User: The target is a DUF4157 domain-containing protein from Chitinophagaceae, possibly just one domain of it. The site is mostly helical and mixes leucines and a tyrosine with several glutamates.

Target sequence: MKISIKERSLIAWIATLFLKQKKVAIVTCNIIHLWNTGKEEFLENKKWLQHELVHVLQYREHGCFKFMALYLWESLKKGYHRNKFEEEARLYENESALSSLVQVK

Starting nanobody, numbered sequentially rather than by an antibody scheme: QVQLQESGGGLVQAGGSLRLSCTTSGFISSISVMSWFRQAPGEEREFVGEISAGGGSTRYADSVKGRFTISRDNAKNTFYLQMNSLKTEDTAVYYCARGLKALDPDYQGENLPWGQGTQVTVSS

The two are predicted to dock like this:
């Protein structure tokens, strides 16, 4: 699975304003956008990495822009914590197998 | 909190049939697969087959291809393993597991929480 990681991403910085968090990782399609964390630090945090990789899979399955719309609609209906796509990502956080198949460009 | 429960195991004569069930709790999405594994005494755990949560694709180990069929009932969060033309070599504890479609079965089997399994015994 090919992904890209962008450090100090504007998209991730914008997300800090909505998520009210200092360190953010946010996925668009196959790009993991980081703010206030480095690529190596992020990749060593297997639980966090695994969580974001599930979102990459969700983008691949639904289509990039379609998933963005689905995710935002779910967040509006049920909030971030109860968003079913976030619940799904949390189910797989402790499984490290997905990270071993990742190819970072 | 995903919970997995296997059922339907038992004793059956060679050539017979048996259907195993796997029920899961929680959200199941199209990125997921439901997999069956088995482990005979003294053997390593072996992939049997999988089905996508959407039901569009199945995959089977060569040793069971043509004899075993996996199906799903998403309304009940239930997946089935229909085992036909059973052989004594099919004797094992059968486990179901919830995994990701993108992963190889070997990786999923190493990292997934396992249920207690259901014993299938095929007598000659």
């Amino acid at each position: 699975m090919k992904i890209s990681i962008k450090e100090r991403s504007l998209i991730a910085w914008i997300a800090t304003l909505f998520l009210k968090q200092k360190k953010v990782a946010i996925v668009t399609c196959n790009i993991i956008h980081l703010w206030n964390t480095g690529k190596e630090e992020f990749l060593e945090n297997k639980k966090w990495l695994q969580h974001e990789l599930v979102h990459v899979l969700q983008y691949r399955e639904h289509g990039c822009f379609k998933f963005m719309a689905l995710y935002l609609w779910e967040s509006l209906k049920k909030g971030y914590h109860r968003n079913k796509f976030e619940e799904e990502a949390r189910l797989y956080e402790n499984e490290s197998a997905l990270s071993s198949l990742v190819q970072v460009k | 909190q995903v919970q997995l429960q296997e059922s339907g195991g038992g004793l059956v004569q060679a050539g017979g049939s048996l259907r195993l069930s796997c029920t899961t709790s929680g959200f199941i999405s199209s990125i997921s697969v439901m997999s069956w594994f088995r482990q005979a005494p003294g053997e390593e755990r072996e992939f049997v087959g999988e089905i996508s949560a959407g039901g569009g694709s199945t995959r089977y180990a060569d040793s069971v291809k043509g004899r075993f069929t996996i199906s799903r009932d998403n309304a009940k969060n239930t997946f089935y393993l229909q085992m036909n033309s059973l052989k004594t070599e099919d004797t094992a504890v059968y486990y179901c597991a919830r995994g990701l479609k993108a992963l190889d079965p070997d990786y999923q089997g190493e990292n997934l929480p396992w249920g207690q399994g259901t014993q299938v015994t095929v007598s000659s």

In the binder's CDR1 loop, Phe27 rests against target Lys84 and Glu88. What does Phe27Leu do?

Reply: All structures and outcomes here are computed, not measured. By the model, this mutant is far less likely to bind than the start. It has no reliable bound position, though leucine may cover those long target side chains less well than a flat ring.

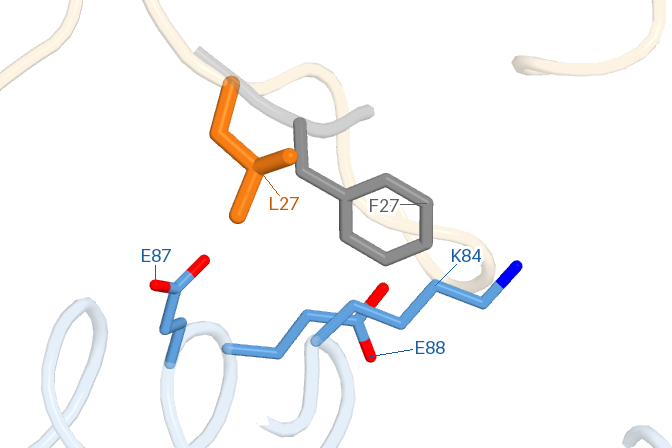
Phe27Leu is shown by target Lys84 and Glu88, with the old side chain gray, the new one orange and target residues blue. Dashes in these pictures mark polar contacts in a single prediction; the text goes by what most predictions agree on, which may be fewer bonds.

User: Binder Ser29 hydrogen-bonds to target Glu88, and the backbone of Gly99, in CDR3, to target Tyr92. What about Ser29Asp + Gly99Ser?

Reply: Predicted binding becomes much less likely, with no clear placement. Aspartate may be repelled by target Glu88, but the two replacements cannot be judged separately.

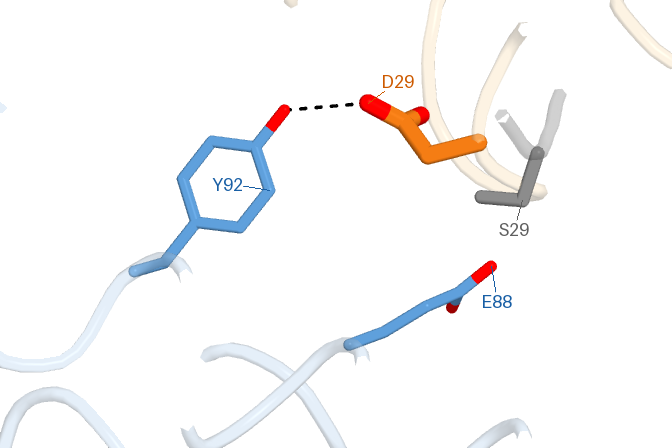
Ser29Asp is shown with target Glu88 and Tyr92.

User: And Ser29Ile + Leu103Tyr? That changes the same serine and a CDR3 leucine touching target Ala97 and Leu101.

Reply: The model finds it far less likely to bind and cannot place it reliably. Isoleucine lacks serine's hydrogen-bonding hydroxyl, and tyrosine may fit the nonpolar patch poorly. Either could matter.

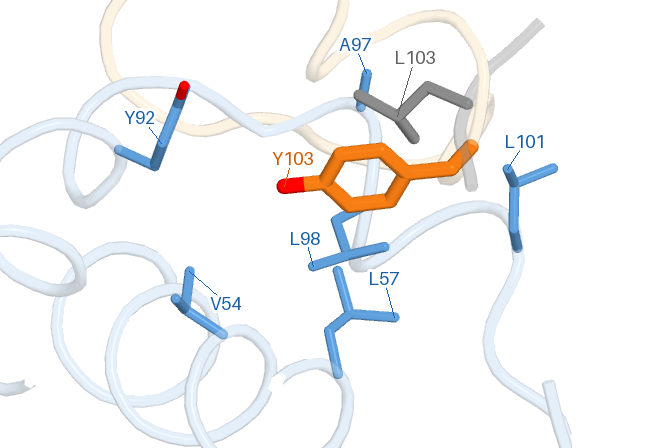
Leu103Tyr is overlaid on the earlier pose near target Ala97, Leu98 and Leu101.

User: Asn111 in CDR3 only grazes target Glu95. How does Asn111Asp fare?

Reply: It is much less likely to bind, by the model. Its contacts are uncertain, but the replacement preserves shape while adding negative charge, which suggests repulsion from that glutamate.

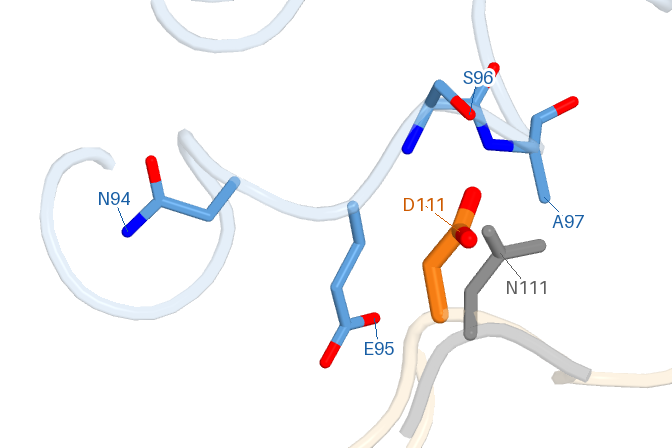
Asn111Asp is overlaid on the earlier pose near target Asn94 and Glu95.

User: Ser30 in CDR1 touches and hydrogen-bonds to target Glu61, while Arg98 in CDR3 lies against target Leu91. What follows from Ser30Ile + Arg98Asn?

Reply: Binding is far less likely in the prediction, and no dependable complex emerges. Removing the hydroxyl or shortening the arginine could each cost a contact.

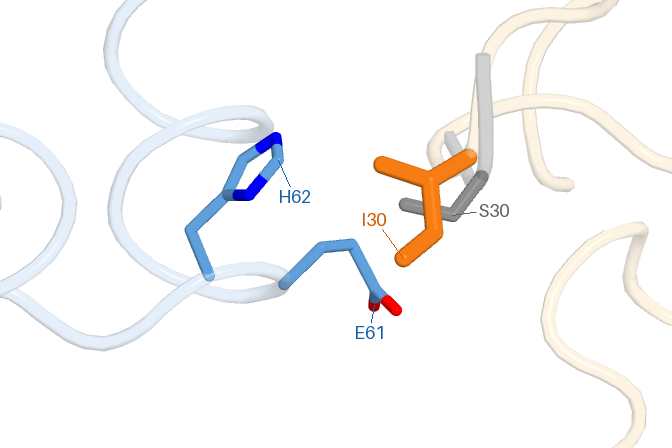
Ser30Ile is shown beside target Glu61 and His62.

User: What about Leu103Asp alone, where the binder meets target Ala97 and Leu101?

Reply: The model makes this mutant much less likely to bind. Its placement is unresolved, but a charged carboxylate probably pays to shed water against those nonpolar side chains and gains little in return.

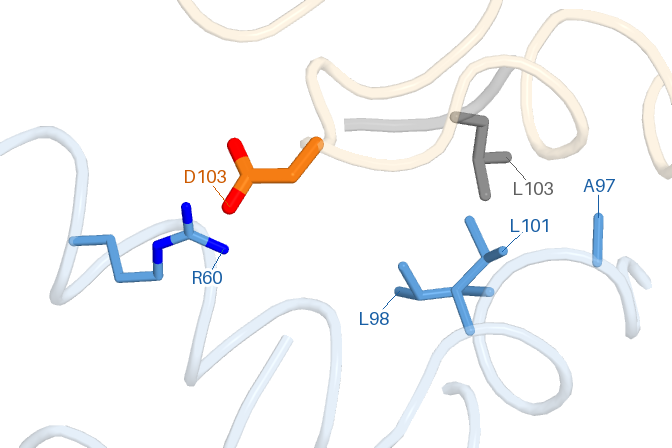
Leu103Asp is overlaid on the earlier pose near target Ala97 and Leu101.

User: Ser30Tyr changes the binder serine bonded to target Glu61. How does it compare?

Reply: It is less likely to bind by the model, a milder drop than the preceding ones. No trustworthy pose results. Tyrosine keeps a hydroxyl, but its bulky ring probably holds it too far out for the same bond.

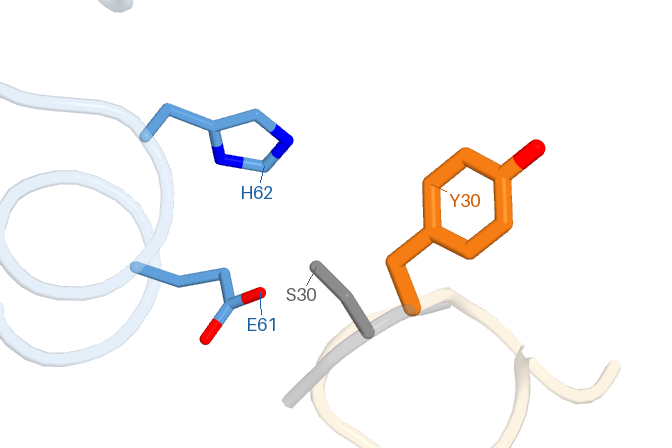
Ser30Tyr is shown with target Glu61 and His62.

User: In CDR3, Lys101 forms a salt bridge with target Glu61, and Leu112 brushes target Glu95. What of Lys101Gln + Leu112Val?

Reply: This pair is predicted to be far less likely to bind, with uncertain geometry. Neutral glutamine cannot keep the salt bridge, a plausible cause, although the valine may contribute.

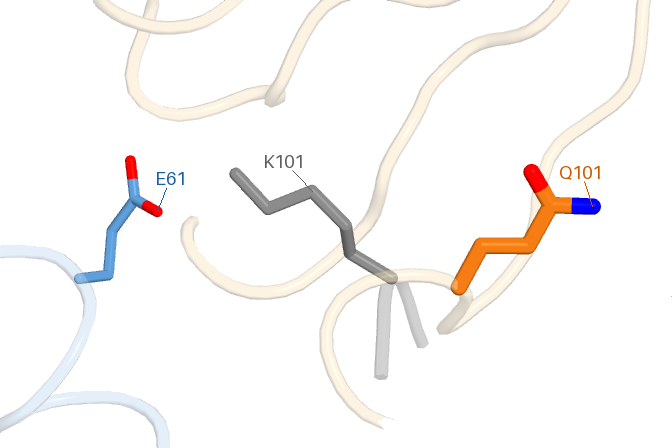
Lys101Gln is shown beside target Glu61.

User: Ile31 in CDR1 nestles among target Leu57, Gln58, Glu61 and Glu88. What about Ile31Asn + Gly99Leu, which also changes the glycine bonded to target Tyr92?

Reply: By the model, binding is much less likely, and the binder finds no convincing position. Polar asparagine may fill isoleucine's niche poorly, but its effect is not isolated.

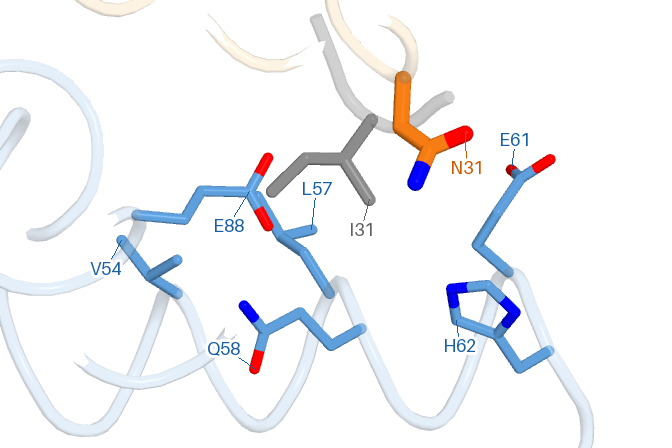
Ile31Asn is overlaid on the earlier pose among target Leu57, Gln58, Glu61 and Glu88.

User: Gly99Ile + Leu100Phe changes that glycine and its neighbour, which lies against target Tyr92 and Leu98. What happens?

Reply: The mutant comes out far less likely to bind, without a credible modelled pose. Two larger adjacent side chains may disturb the loop's fit, or one alone may be responsible.

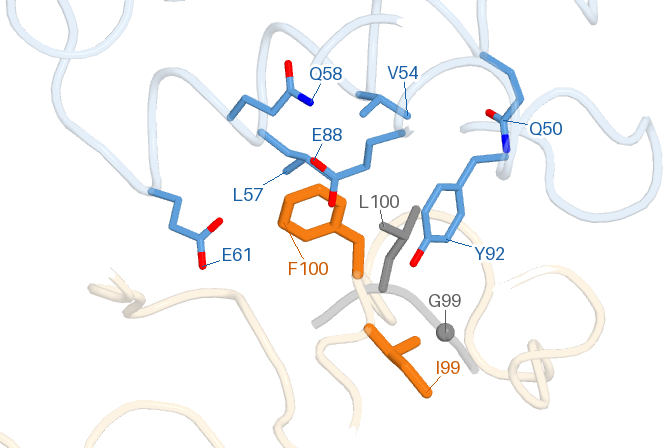
Gly99Ile + Leu100Phe is shown with target residues including Val54, Leu57 and Tyr92.

User: And Lys101Leu + Asn111Asp, at the salt bridge to target Glu61 and the light contact with target Glu95?

Reply: Binding is again much less likely by the model, so the start remains the running best. The contacts are unclear, but both replacements make the binder more negative, which probably suits this acidic site poorly.

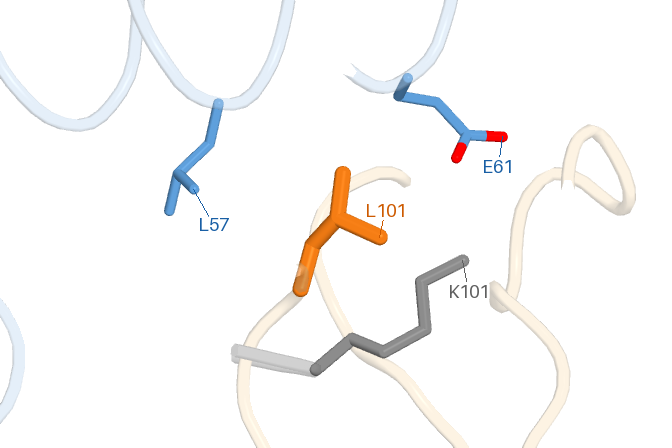
Lys101Leu is shown with target Leu57 and Glu61.

User: Ala102 in CDR3 touches target Leu57. What does Ala102Val + Asn111Ser do, with its second replacement beside target Glu95?

Reply: The model rates it more likely to bind, and it becomes the running best. Binder Val102 reaches target Leu101 as well as Leu57. Binder Ser111 rests on target Tyr92 and hydrogen-bonds with the backbone and side chain of target Glu95.

Elsewhere, binder Glu110 gains hydrogen bonds to target Glu95 and Ser96, and binder Leu112 meets target Leu91, while binder Ser32 and Gly99 lose their bonds to target Tyr92. Fuller nonpolar packing and a small neutral partner for the glutamate may both help, but neither replacement can take sole credit.

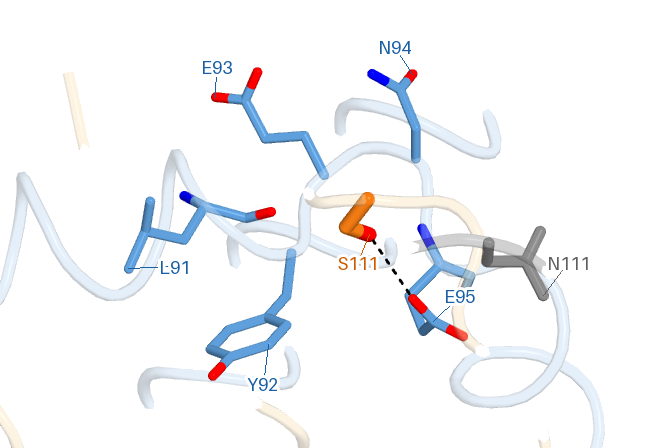
Asn111Ser is shown near target Tyr92, Asn94 and Glu95, with the old binder overlaid on the new pose.

User: With those carried forward, binder Gly99 only skims target Tyr92. What about Gly99Lys?

Reply: Predicted binding is more likely, making this the running best. The lysine itself still hardly touches the tyrosine, but binder Ser32 regains its bond to it, and binder Leu100 reaches target Leu57. The benefit may be indirect, through loop shape or positive charge near an acidic surface. Evidently this position does not require glycine.

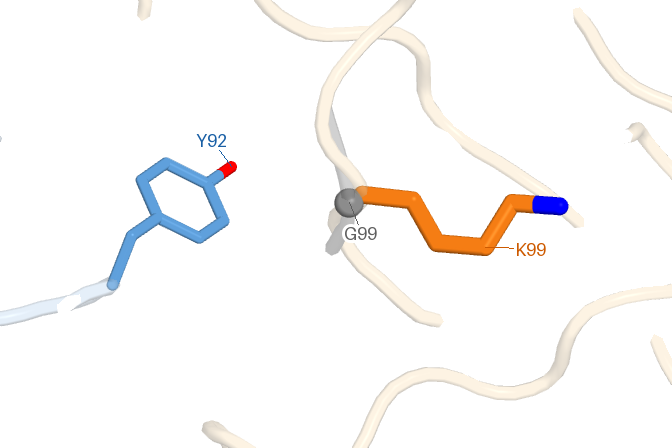
Gly99Lys is shown beside target Tyr92.

User: Binder Phe27 now contacts target Lys84, Phe85 and Glu88, and binder Leu103 contacts target Glu95 and Ala97. How does Phe27Trp + Leu103Lys do?

Reply: It is far less likely to bind than the running best, by the model. The tryptophan keeps target Lys84 and Phe85 but loses Glu88, and the lysine finds no lasting partner. Binder Val2 also leaves target Leu91, and binder Leu100 leaves target Leu57. Lost leucine packing would fit the Leu103Asp result, though the larger ring may matter too.

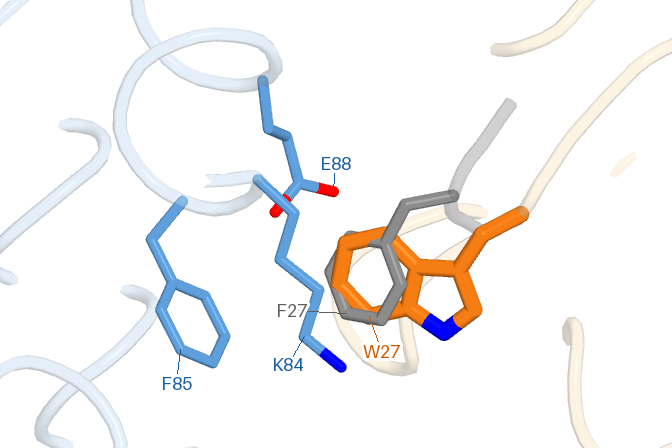
Phe27Trp is shown with target Lys84, Phe85 and Glu88.

User: Ser32 in CDR1 hydrogen-bonds to target Tyr92, while Gln108 in CDR3 has no consistent target contact. What about Ser32Gln + Gln108Val?

Reply: This mutant is more likely to bind in the prediction, and both replacements join the running best. Binder Gln32 lies against target Tyr92 and hydrogen-bonds to both it and target Glu88. The backbone of binder Arg98 also bonds to that tyrosine, although binder Arg98 and Leu112 let go of target Leu91. Glutamine's longer reach is a plausible explanation, but an indirect effect of the valine cannot be excluded.

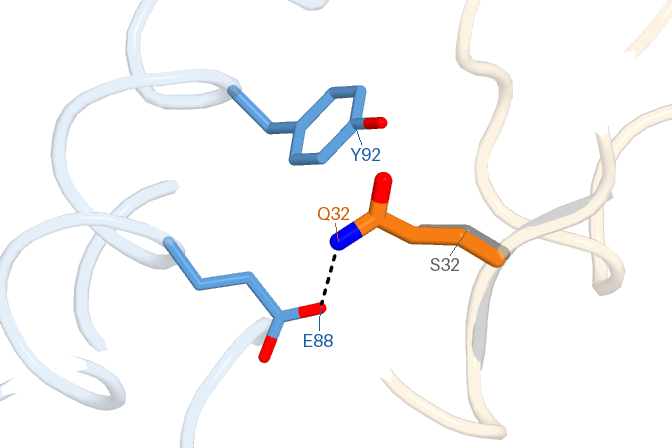
Ser32Gln is shown with target Glu88 and Tyr92.

User: What does Leu103Val do to the binder's contact with target Glu95 and Ala97?

Reply: By the model, it leaves the binder much less likely to bind. Valine only grazes target Ala97 and Leu101. Binder Gln32 loses its bond to target Glu88, binder Arg98 its bond to target Tyr92, and binder Ser111 its packing against target Asn94. Binder Glu110 gains hydrogen bonds but brings its negative charge close to target Glu95. Being nonpolar seems insufficient here without leucine's length and shape.

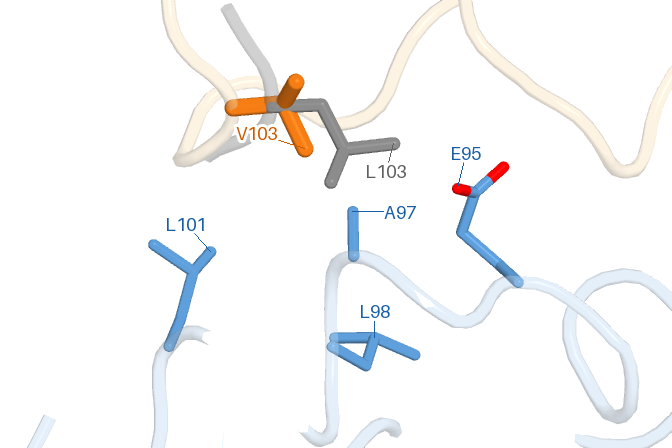
Leu103Val is shown near target Glu95, Ala97 and Leu101.

User: Consider Ser29Met + Ile31Val. The serine bonds to target Glu88, and the isoleucine sits among target Leu57, Gln58, Glu61 and Glu88.

Reply: The model judges binding far less likely and gives no firm placement. Methionine lacks the hydroxyl and valine fills less space, so either could loosen CDR1's fit.

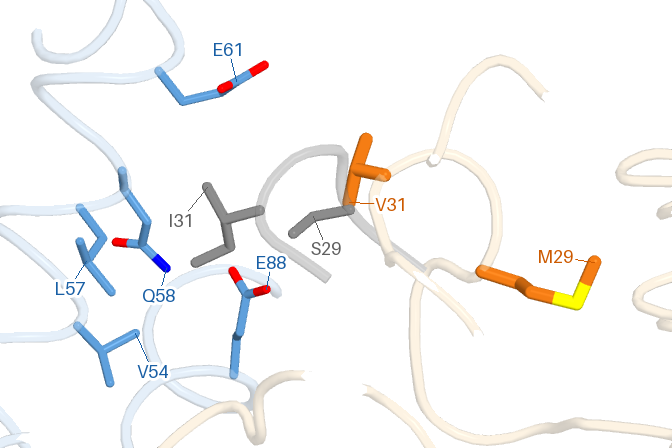
Ser29Met + Ile31Val is overlaid on the earlier pose near target Leu57, Gln58, Glu61 and Glu88.

User: Asp104 in CDR3 has no persistent partner on the target. What about Asp104Pro?

Reply: It is about as likely to bind, by the model, and the running best keeps its aspartate. Proline makes no steady contact either, which may explain why the replacement is tolerated.

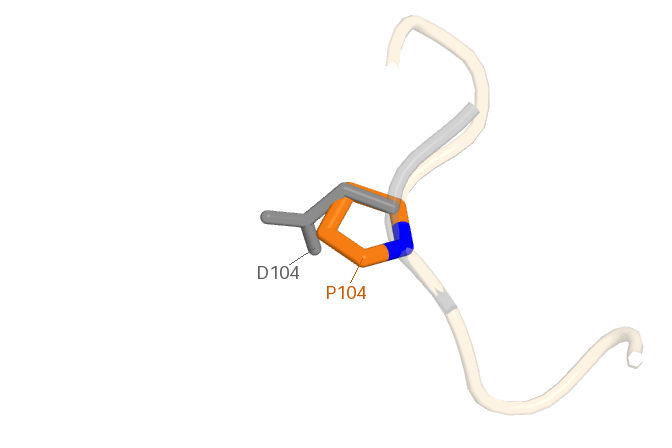
Asp104Pro is shown with no target residue close enough to draw.

User: Binder Lys99 brushes target Tyr92, and binder Leu100 touches target Leu57, Tyr92 and Leu98. How does Lys99Ala + Leu100Ile fare?

Reply: Binding is predicted to be much less likely, with no well-defined complex. Removing the charge could undo lysine's benefit, and isoleucine's branching near the backbone could spoil the packing. Their shares are unknown.

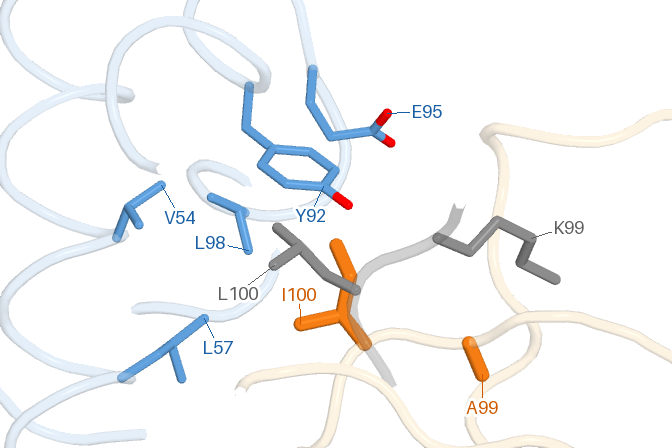
Lys99Ala + Leu100Ile is shown near target Leu57, Tyr92 and Leu98.

User: Which design is best overall?

Reply: It carries Ser32Gln + Gly99Lys + Ala102Val + Gln108Val + Asn111Ser. By the model, it is far more likely to bind than the start, with moderate confidence in its interface.

Final sequence: QVQLQESGGGLVQAGGSLRLSCTTSGFISSIQVMSWFRQAPGEEREFVGEISAGGGSTRYADSVKGRFTISRDNAKNTFYLQMNSLKTEDTAVYYCARKLKVLDPDYVGESLPWGQGTQVTVSS

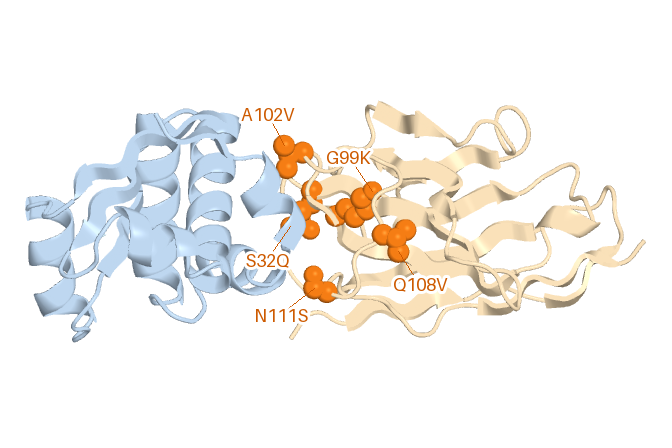
The whole final complex shows the target in pale blue, the binder in pale orange and the changed side chains as orange spheres.

User: What does this target want from a binder?

Reply: The predictions favor closely fitted nonpolar side chains against the target's Leu57, Ala97, Leu98 and Leu101. The binder supplies Ile31, Leu100, Val102 and Leu103, with the clearest evidence for leucine at 103. At the edge, phenylalanine is favored at binder position 27, against target Lys84.

They also favor hydrogen-bond donors or positive charge around the glutamates. Binder Ser30 and Lys101 meet target Glu61, binder Ser29 and Gln32 meet target Glu88, and binder Ser111 meets target Glu95. That glutamine also engages target Tyr92, and lysine is favored at binder position 99 despite little direct contact.

The predictions argue against aspartate at binder positions 103 and 111, smaller side chains at 27 and 103, and a bulky ring at 30. Keeping binder Ser29, Ile31, Leu100 and Lys101 also looks prudent, although the evidence for these, as for Gln32, Val102 and Ser111, comes only from paired replacements.